Target: acetyltransferase (GNAT) family protein from Bacillales, possibly a single domain of it.

Target sequence: MDYKIISTLDEQQIIELYELYQQEWWTNTRKLEDIIVMLEHTDILIGICDNITNRLIGFIRVLSDFVYKALIFDVIIHEEYQGNGLGRVLLDQVTTHPKLQSVQHLELYCKSDKISLYEKWGFTNEIGDIQLMRKTGK

Starting minibinder sequence: NEMIEVLKIAAERLLESHKERIEEHPIDKEEIKALVKEIEEAEKKAKTEEDYRKVQAMLIKLLRMILKVIKR

Backbone model:
């Protein structure tokens, strides 16, 4: 499959990210103006573009202090391009990223049926007696 | 164009929810108004797919301008 990897989004690609977010139930309520703010505060992003159409077809983003934690968000592959190993490309790009090699922990959230998938990159859900505490805003 | 409408709604939401903040910056407010007028004129003249992509890019620039004012 002929694709290229990008690390910044231009105006058209921000629009295409918005469209990609409409694909998933957990991102389809995101407002475009909030996505612009989100991107301004994103420490690392990786996009995959189809080389023929220049369409954004894959996305992953990371928040990190570059010392203790890196939290991976929004692993999305365009539905028409799924099954082509692009998820592997995104995870490989993040887990081998030069800026993240000294970070103490790389972390993500996933459904329980995805645990075995992420274990292929060395993630584990066996991290001790730690619970997620959430306060819902507004 | 459906995406242009999405972008316009986004701009309207920001302008409405931060109206008081924007009023504190009258020079920037006038720049926002000028870009809105420029976008409206560009949309009226748009005929090709490339023209509509340019309108979309202008709307992204508008959103960035508004967001920058809000942060001040």
């Amino acid at each position: 499959m002929d694709y290229k990897i990008i690390s910044t989004l231009d105006e058209q690609q921000i629009i295409e990210l918005y469209e990609l977010y409409q694909q998933e139930w957990w991102t389809n309520t995101r407002k475009l103006e909030d996505i612009i703010v989100m991107l301004e505060h994103t420490d690392i992003l990786i996009g995959i573009c189809d080389n023929i159409t220049n369409r954004l077809i894959g996305f992953i983003r990371v928040l990190s202090d570059f010392v203790y934690k890196a939290l991976i968000f929004d692993v999305i592959i365009h539905e028409e391009y799924q099954g082509n190993g692009l998820g592997r490309v995104l995870l490989d790009q993040v887990t081998t990223h030069p800026k993240l090699q000294s970070v103490q922990h790389l972390e993500l959230y996933c459904k329980s049926d995805k645990i075995s998938l992420y274990e292929k990159w060395g993630f584990t859900n066996e991290i001790g007696d730690i619970q997620l505490m959430r306060k819902t805003g507004k | 164009n459906e995406m242009i409408e999405v972008l316009k709604i986004a701009a309207e939401r920001l302008l409405e929810s931060h109206k008081e903040r924007i009023e504190e910056h009258p020079i920037d407010k006038e720049e926002i108004k000028a870009l809105v007028k420029e976008i409206e004129e560009a949309e009226k003249k748009a005929k090709t797919e490339e023209d509509y992509r340019k309108v979309q890019a202008m709307l992204i620039k508008l959103l960035r301008m508004i967001l920058k004012v809000i942060k001040r």

All structures here are predicted, and the binding outcomes are computed from them rather than measured.

## Variant 1: K45->N

K45->N makes no appreciable difference to predicted binding. Position 45 lies in the binder's second helix, where neither lysine nor asparagine keeps any contact with the target. The starting design remains the baseline.

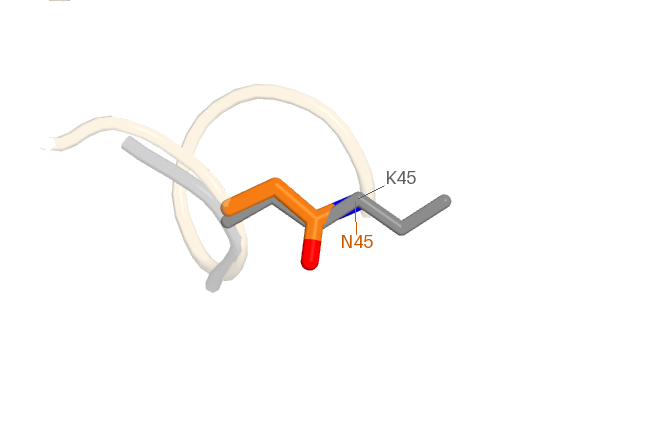
K45->N, with the old side chain in gray and the new in orange; target residues, blue in these close-ups, are too distant to be drawn. The close-ups each come from a single predicted structure, whose polar contacts are dashed; the description keeps to bonds found in a majority of the models.

## Variant 2: V6->H/L14->A/R53->L

Predicted affinity for V6->H/L14->A/R53->L is compromised. In the baseline, V6 and L14 of the first helix rest against target Y18 and E33, respectively, while R53 in the third helix grazes target Q12. The variant cannot be placed reliably, so its contacts are unknown. Losing hydrophobic surface from the first helix is a plausible cause, but the substitutions cannot be separated. None is kept.

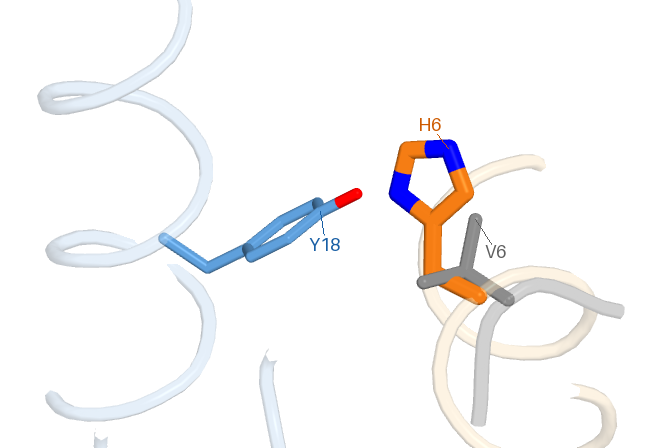
V6->H beside target Y18, with the variant laid onto the earlier design's pose.

## Variant 3: I60->V/K61->R

Against the baseline, I60->V/K61->R is predicted to be about equivalent. Both positions are in the third helix. Valine is one carbon smaller than isoleucine but keeps its branched shape and its packing against target E11 and I15. R61 reaches target E11, which K61 does not steadily touch, yet there is no net gain. The baseline stays.

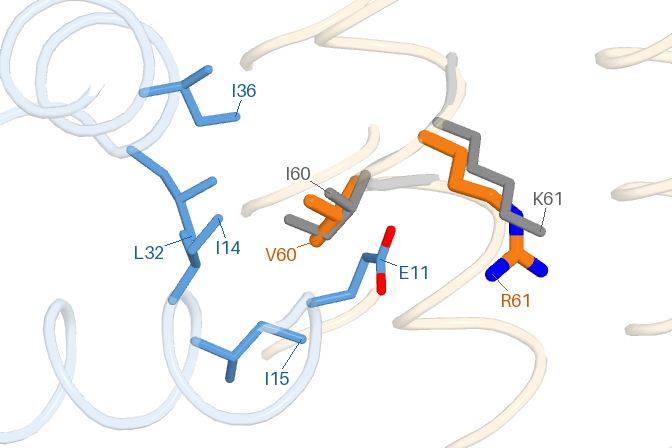
I60->V/K61->R with target E11, I14, I15, L32 and I36.

## Variant 4: A57->L/I60->V

A57->L/I60->V makes the binder engage the target better in the prediction. A57, in the third helix, only brushes target E11, whereas leucine lies against both E11 and Q12. V60 retains target E11 and I15. Binder R64 adds packing against E11, and binder Q56 loses target I15.

Leucine probably helps by covering the carbon stems of these polar side chains. It is the likelier contributor, since I60->V is also part of the neutral variant 3, but it is not tested alone. Both substitutions enter the baseline.

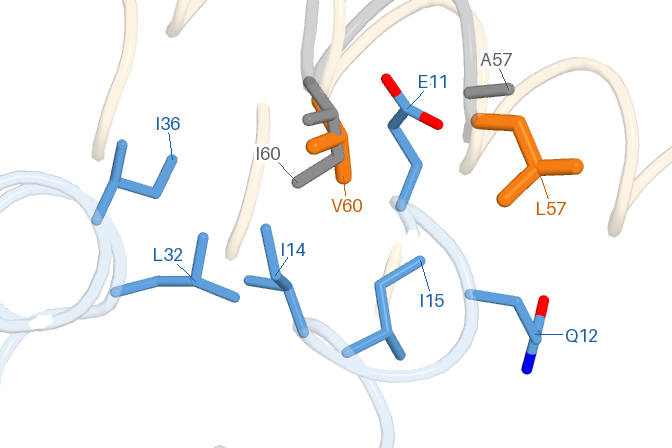
A57->L/I60->V with target E11, Q12, I14, I15, L32 and I36.

## Variant 5: L67->A

Predicted affinity for L67->A is improved. Alanine at this third-helix position still touches target I36 and V37, as leucine does. Elsewhere, binder A10, R13 and V60 gain packing against target L32, E33 and I14, respectively. Binder M3 loses target E19, R13 stops packing against target K31, and the salt bridge from binder K71 to target E40 disappears.

These widespread changes suggest that a smaller side chain lets the helices settle into a better fit. A67 is carried forward.

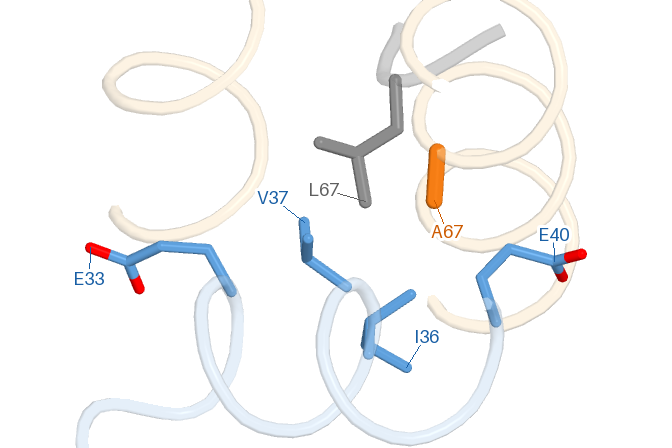
L67->A with target E33, I36, V37 and E40.

## Variant 6: M3->I

Relative to the baseline, M3->I is predicted to be worse. Near the start of the first helix, methionine spans target I15 and Y18. Isoleucine reaches only I15, and a new contact between binder L63 and target L32 does not compensate. Both residues are hydrophobic, so methionine's length and flexibility are probably what count. M3 stays.

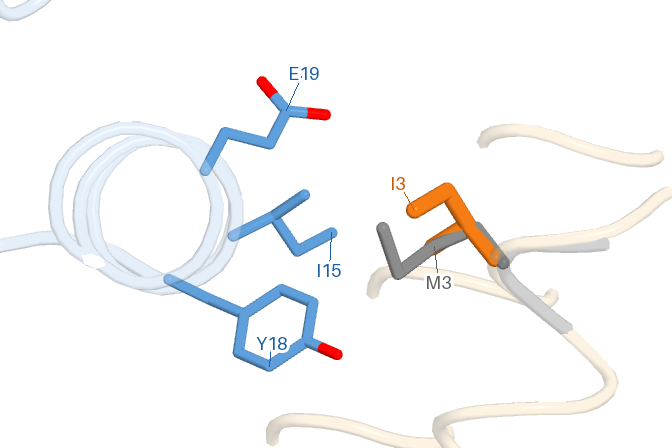
M3->I with target I15, Y18 and E19.

## Variant 7: R13->E

R13->E makes the modelled binding far worse. R13, in the first helix, lies along target E33 and forms a salt bridge with it, despite the nearby positive charge of target K31. Glutamate reverses the arrangement, pairing with K31 while facing the negative E33. Binder V6, A10 and R64 also lose packing against target Y18, L32 and I36, respectively.

The two salt bridges are evidently not interchangeable, perhaps because the E33 pairing also holds the helix in position for hydrophobic packing. R13 is retained.

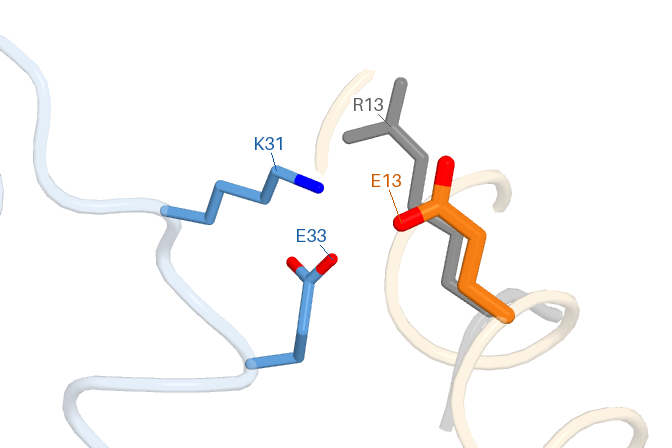
R13->E with target K31 and E33.

## Variant 8: K61->R/A67->V

Expected affinity for K61->R/A67->V is compromised. Either side chain at 61 only skims target E11. V67 adds target E40 to the I36 and V37 contacts of alanine, and binder K71 regains its salt bridge with E40, but binder A10 loses target L32.

This partly undoes the changes seen in variant 5, which fits a preference for a small residue at 67, although R61 may contribute. Neither substitution is kept.

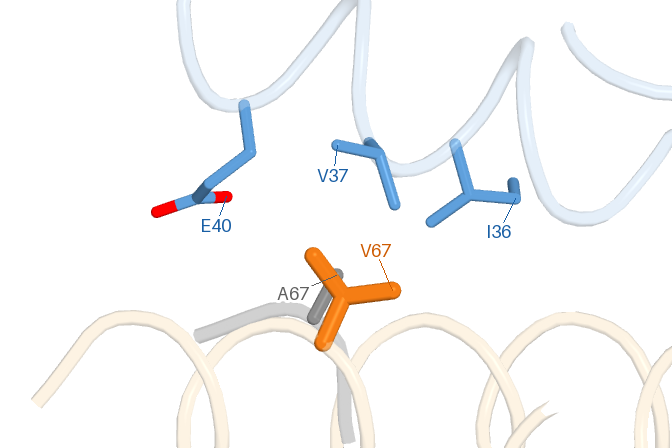
A67->V with target I36, V37 and E40.

## Variant 9: E41->T

Compared with the baseline, E41->T is computed to be roughly equivalent. This second-helix position has no lasting target contact as either glutamate or threonine. Binder A67 slips off target I36 without an evident cost. The baseline is unchanged.

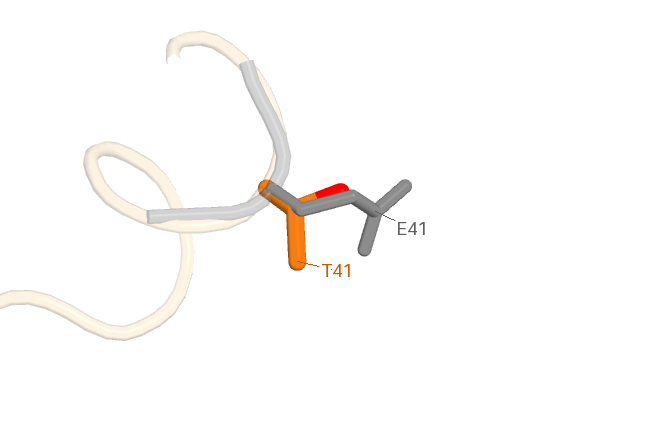
E41->T, with no target residue near enough to be drawn.

## Variant 10: A10->V/R13->E/V60->L

A10->V/R13->E/V60->L makes predicted binding much worse. In the baseline, A10 sits against target L32 and E33, R13 pairs with E33, and V60 contacts target E11, I14 and I15. The variant has no dependable binding pose. R13->E is very damaging by itself and could account for this, so little can be concluded about the two larger hydrophobic residues. All three are dropped.

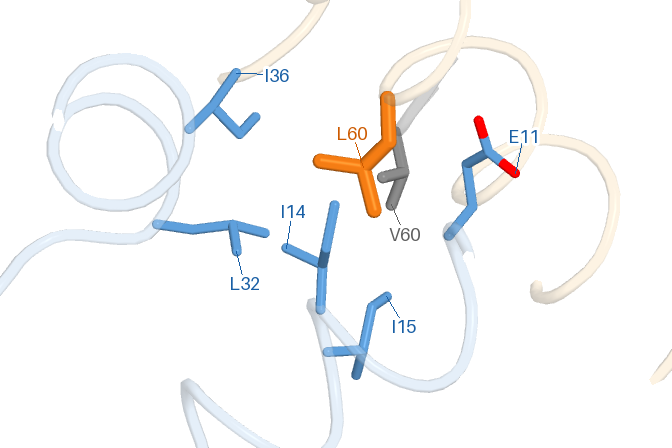
V60->L with target E11, I14, I15, L32 and I36.

## Variant 11: V6->L/Q56->R/L63->M

Modelled affinity for V6->L/Q56->R/L63->M is improved. In the first helix, L6 keeps valine's contact with target Y18 and extends to target L32. In the third, M63 reaches target L32 and E33 as well as the I36 that leucine touches. R56, like glutamine, has only marginal contact with target I15. Binder A10 loses L32.

Longer hydrophobic side chains converging on L32 from both helices plausibly bury it more fully, though no substitution can be credited individually. All three join the baseline.

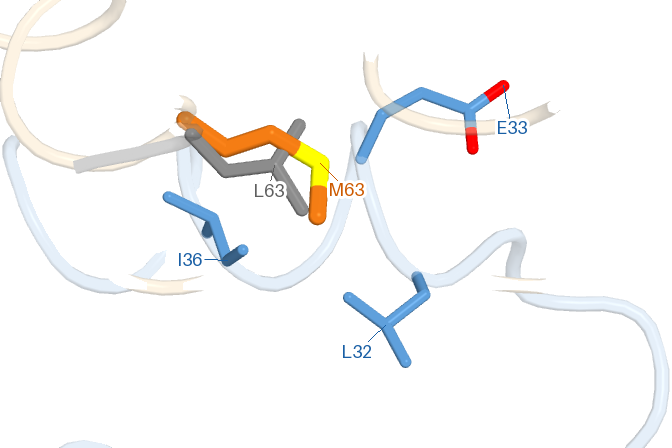
L63->M with target L32, E33 and I36.

## Variant 12: V60->A

Against the new baseline, V60->A is predicted to be far worse. Alanine still touches target E11 and I15 but no longer reaches I14. Binder L7 picks up I15 without rescuing the result. Removing valine's methyl branches probably leaves a gap over this hydrophobic patch, so the trimming that helps at 67 is costly here. V60 stays.

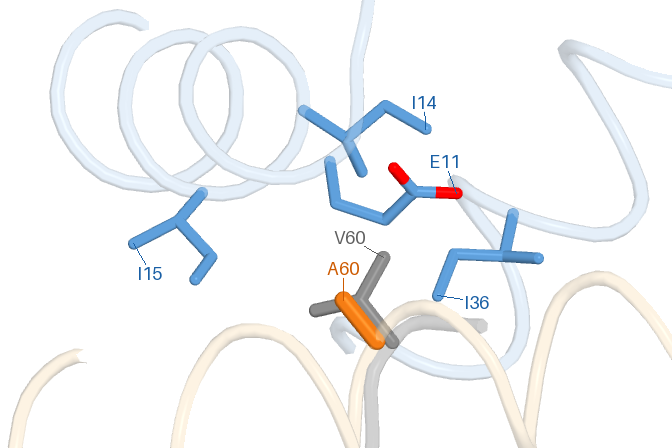
V60->A with target E11, I14, I15 and I36.

## Variant 13: K68->H/I70->Y

K68->H/I70->Y makes the binder's expected hold on the target much weaker. Near the end of the third helix, H68 preserves lysine's packing against target E40 and adds a hydrogen bond to it. Y70 loses isoleucine's faint contact with target V37, and binder M63 loses target E33.

These modest changes do not explain so large a drop. Removing a positive charge beside E40 or accommodating a bulky ring could each play a part. Both substitutions are discarded.

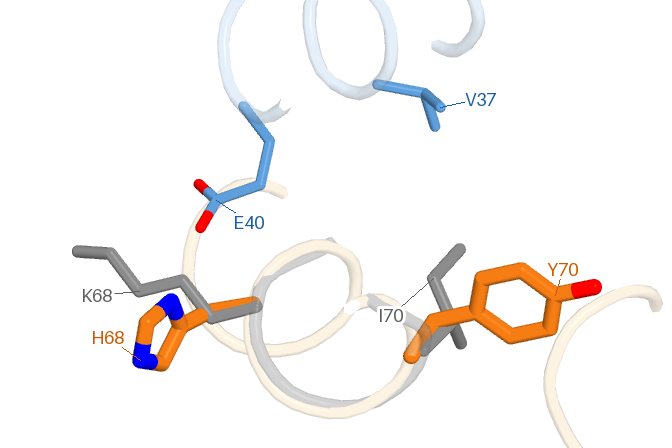
K68->H/I70->Y with target V37 and E40.

## Variant 14: L14->N/R56->L

Computed affinity for L14->N/R56->L is compromised. The shorter, polar N14 gives up leucine's contact with target E33, while L56 makes fuller contact with target I15 than arginine does. Binder M3 moves from I15 to target L32, and binder L6 loses both target Y18 and L32. Binder L7 and L57 gain E33 and I15, respectively.

The first helix appears to shift out of its favored position, although either substitution could be responsible. The baseline stands.

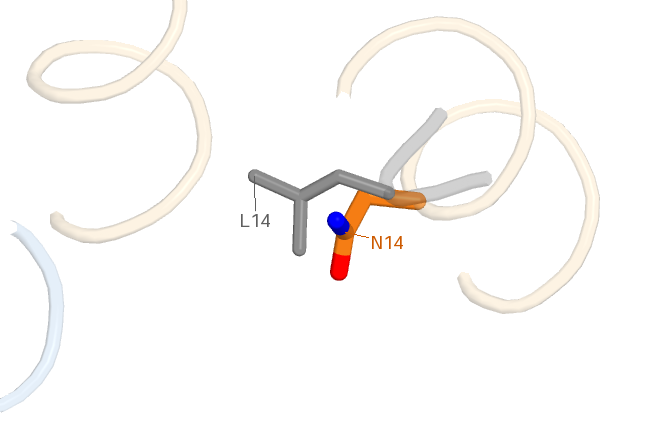
L14->N, with the old binder laid onto the new pose and no target residue close enough to be drawn.

## Variant 15: K61->N

Set against the baseline, K61->N is predicted to be worse. In this background K61 lies against target E11, which asparagine hardly reaches, and binder R64 also loses its packing there. A long, positive side chain probably suits this acidic edge better than a short, neutral one. K61 is retained.

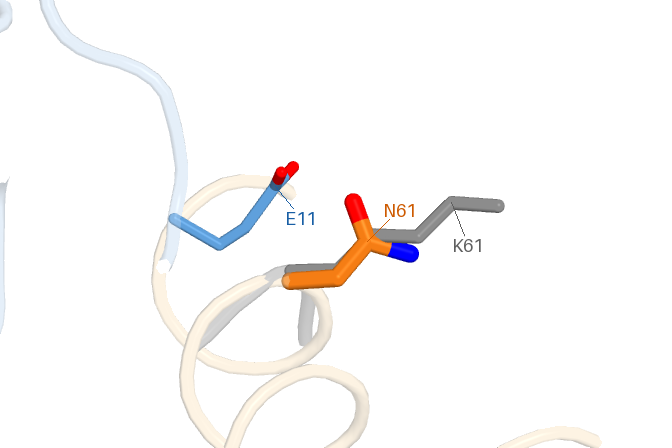
K61->N with target E11.

## Variant 16: V60->L/K61->R

V60->L/K61->R makes predicted binding far worse. Despite being larger, L60 loses target I14 and keeps only E11 and I15, while R61 meets E11 more loosely than lysine. Binder L57 loses target Q12, and binder M63 loses target L32.

K61->R is tolerated alongside valine in variant 3, so suspicion falls on leucine, whose branch sits farther from the backbone and may prop the helix away. That variant has a different background, however, and leucine is never tested alone. Neither substitution is kept.

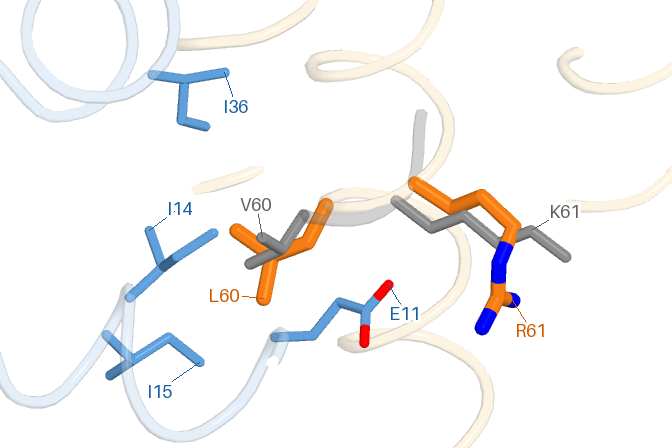
V60->L/K61->R with target E11, I14, I15 and I36.

## Resulting design and target preferences

The best design is variant 11, which differs from the start by V6->L/Q56->R/A57->L/I60->V/L63->M/L67->A. It is predicted to bind far better than the starting design, with a confidently modelled interface.

Final sequence: NEMIELLKIAAERLLESHKERIEEHPIDKEEIKALVKEIEEAEKKAKTEEDYRKVRLMLVKLMRMIAKVIKR

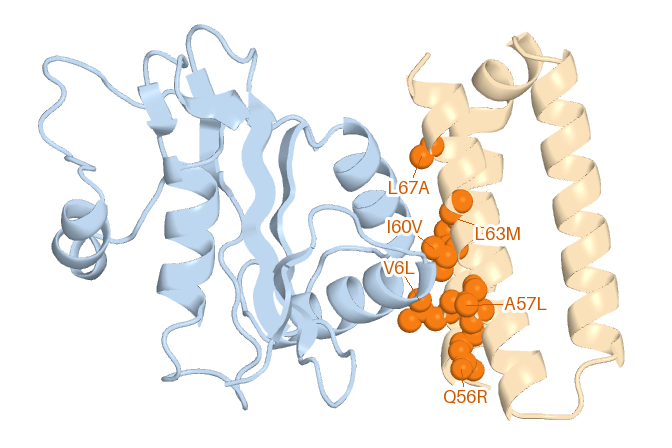
The whole final complex, with the target pale blue, the binder pale orange and the side chains that differ from the start as orange spheres.

The predictions favor a binder whose first and third helices cover target I14, I15, Y18, L32, I36 and V37 with carefully sized hydrophobic side chains. Binder position 60 does well with valine, and isoleucine appears comparable in the starting background. Position 67 prefers alanine, and position 3 prefers methionine to isoleucine. L6 and M63 around target L32, and L57 over target E11 and Q12, are supported as parts of combined substitutions. Binder L7, A10 and L14 complete the packing against target L32 and E33.

At the acidic edges, the predictions favor long, positive side chains, above all binder R13 at target E33, along with K61 and R64 at target E11. Binder K68 and K71 lie against target E40, with K71 also hydrogen bonding to its backbone and touching target H41, though their individual value is untested. The second-helix substitutions at 41 and 45 have little effect.

The clearest things to avoid are a negative charge at binder position 13 and alanine at 60, followed by isoleucine at 3 and asparagine at 61. Leucine at 60, extra bulk at 67, loss of L14 and the H68/Y70 pair also look unfavorable. An added salt bridge or hydrogen bond does not by itself improve predicted binding, which seems to depend more on how well both helices stay seated.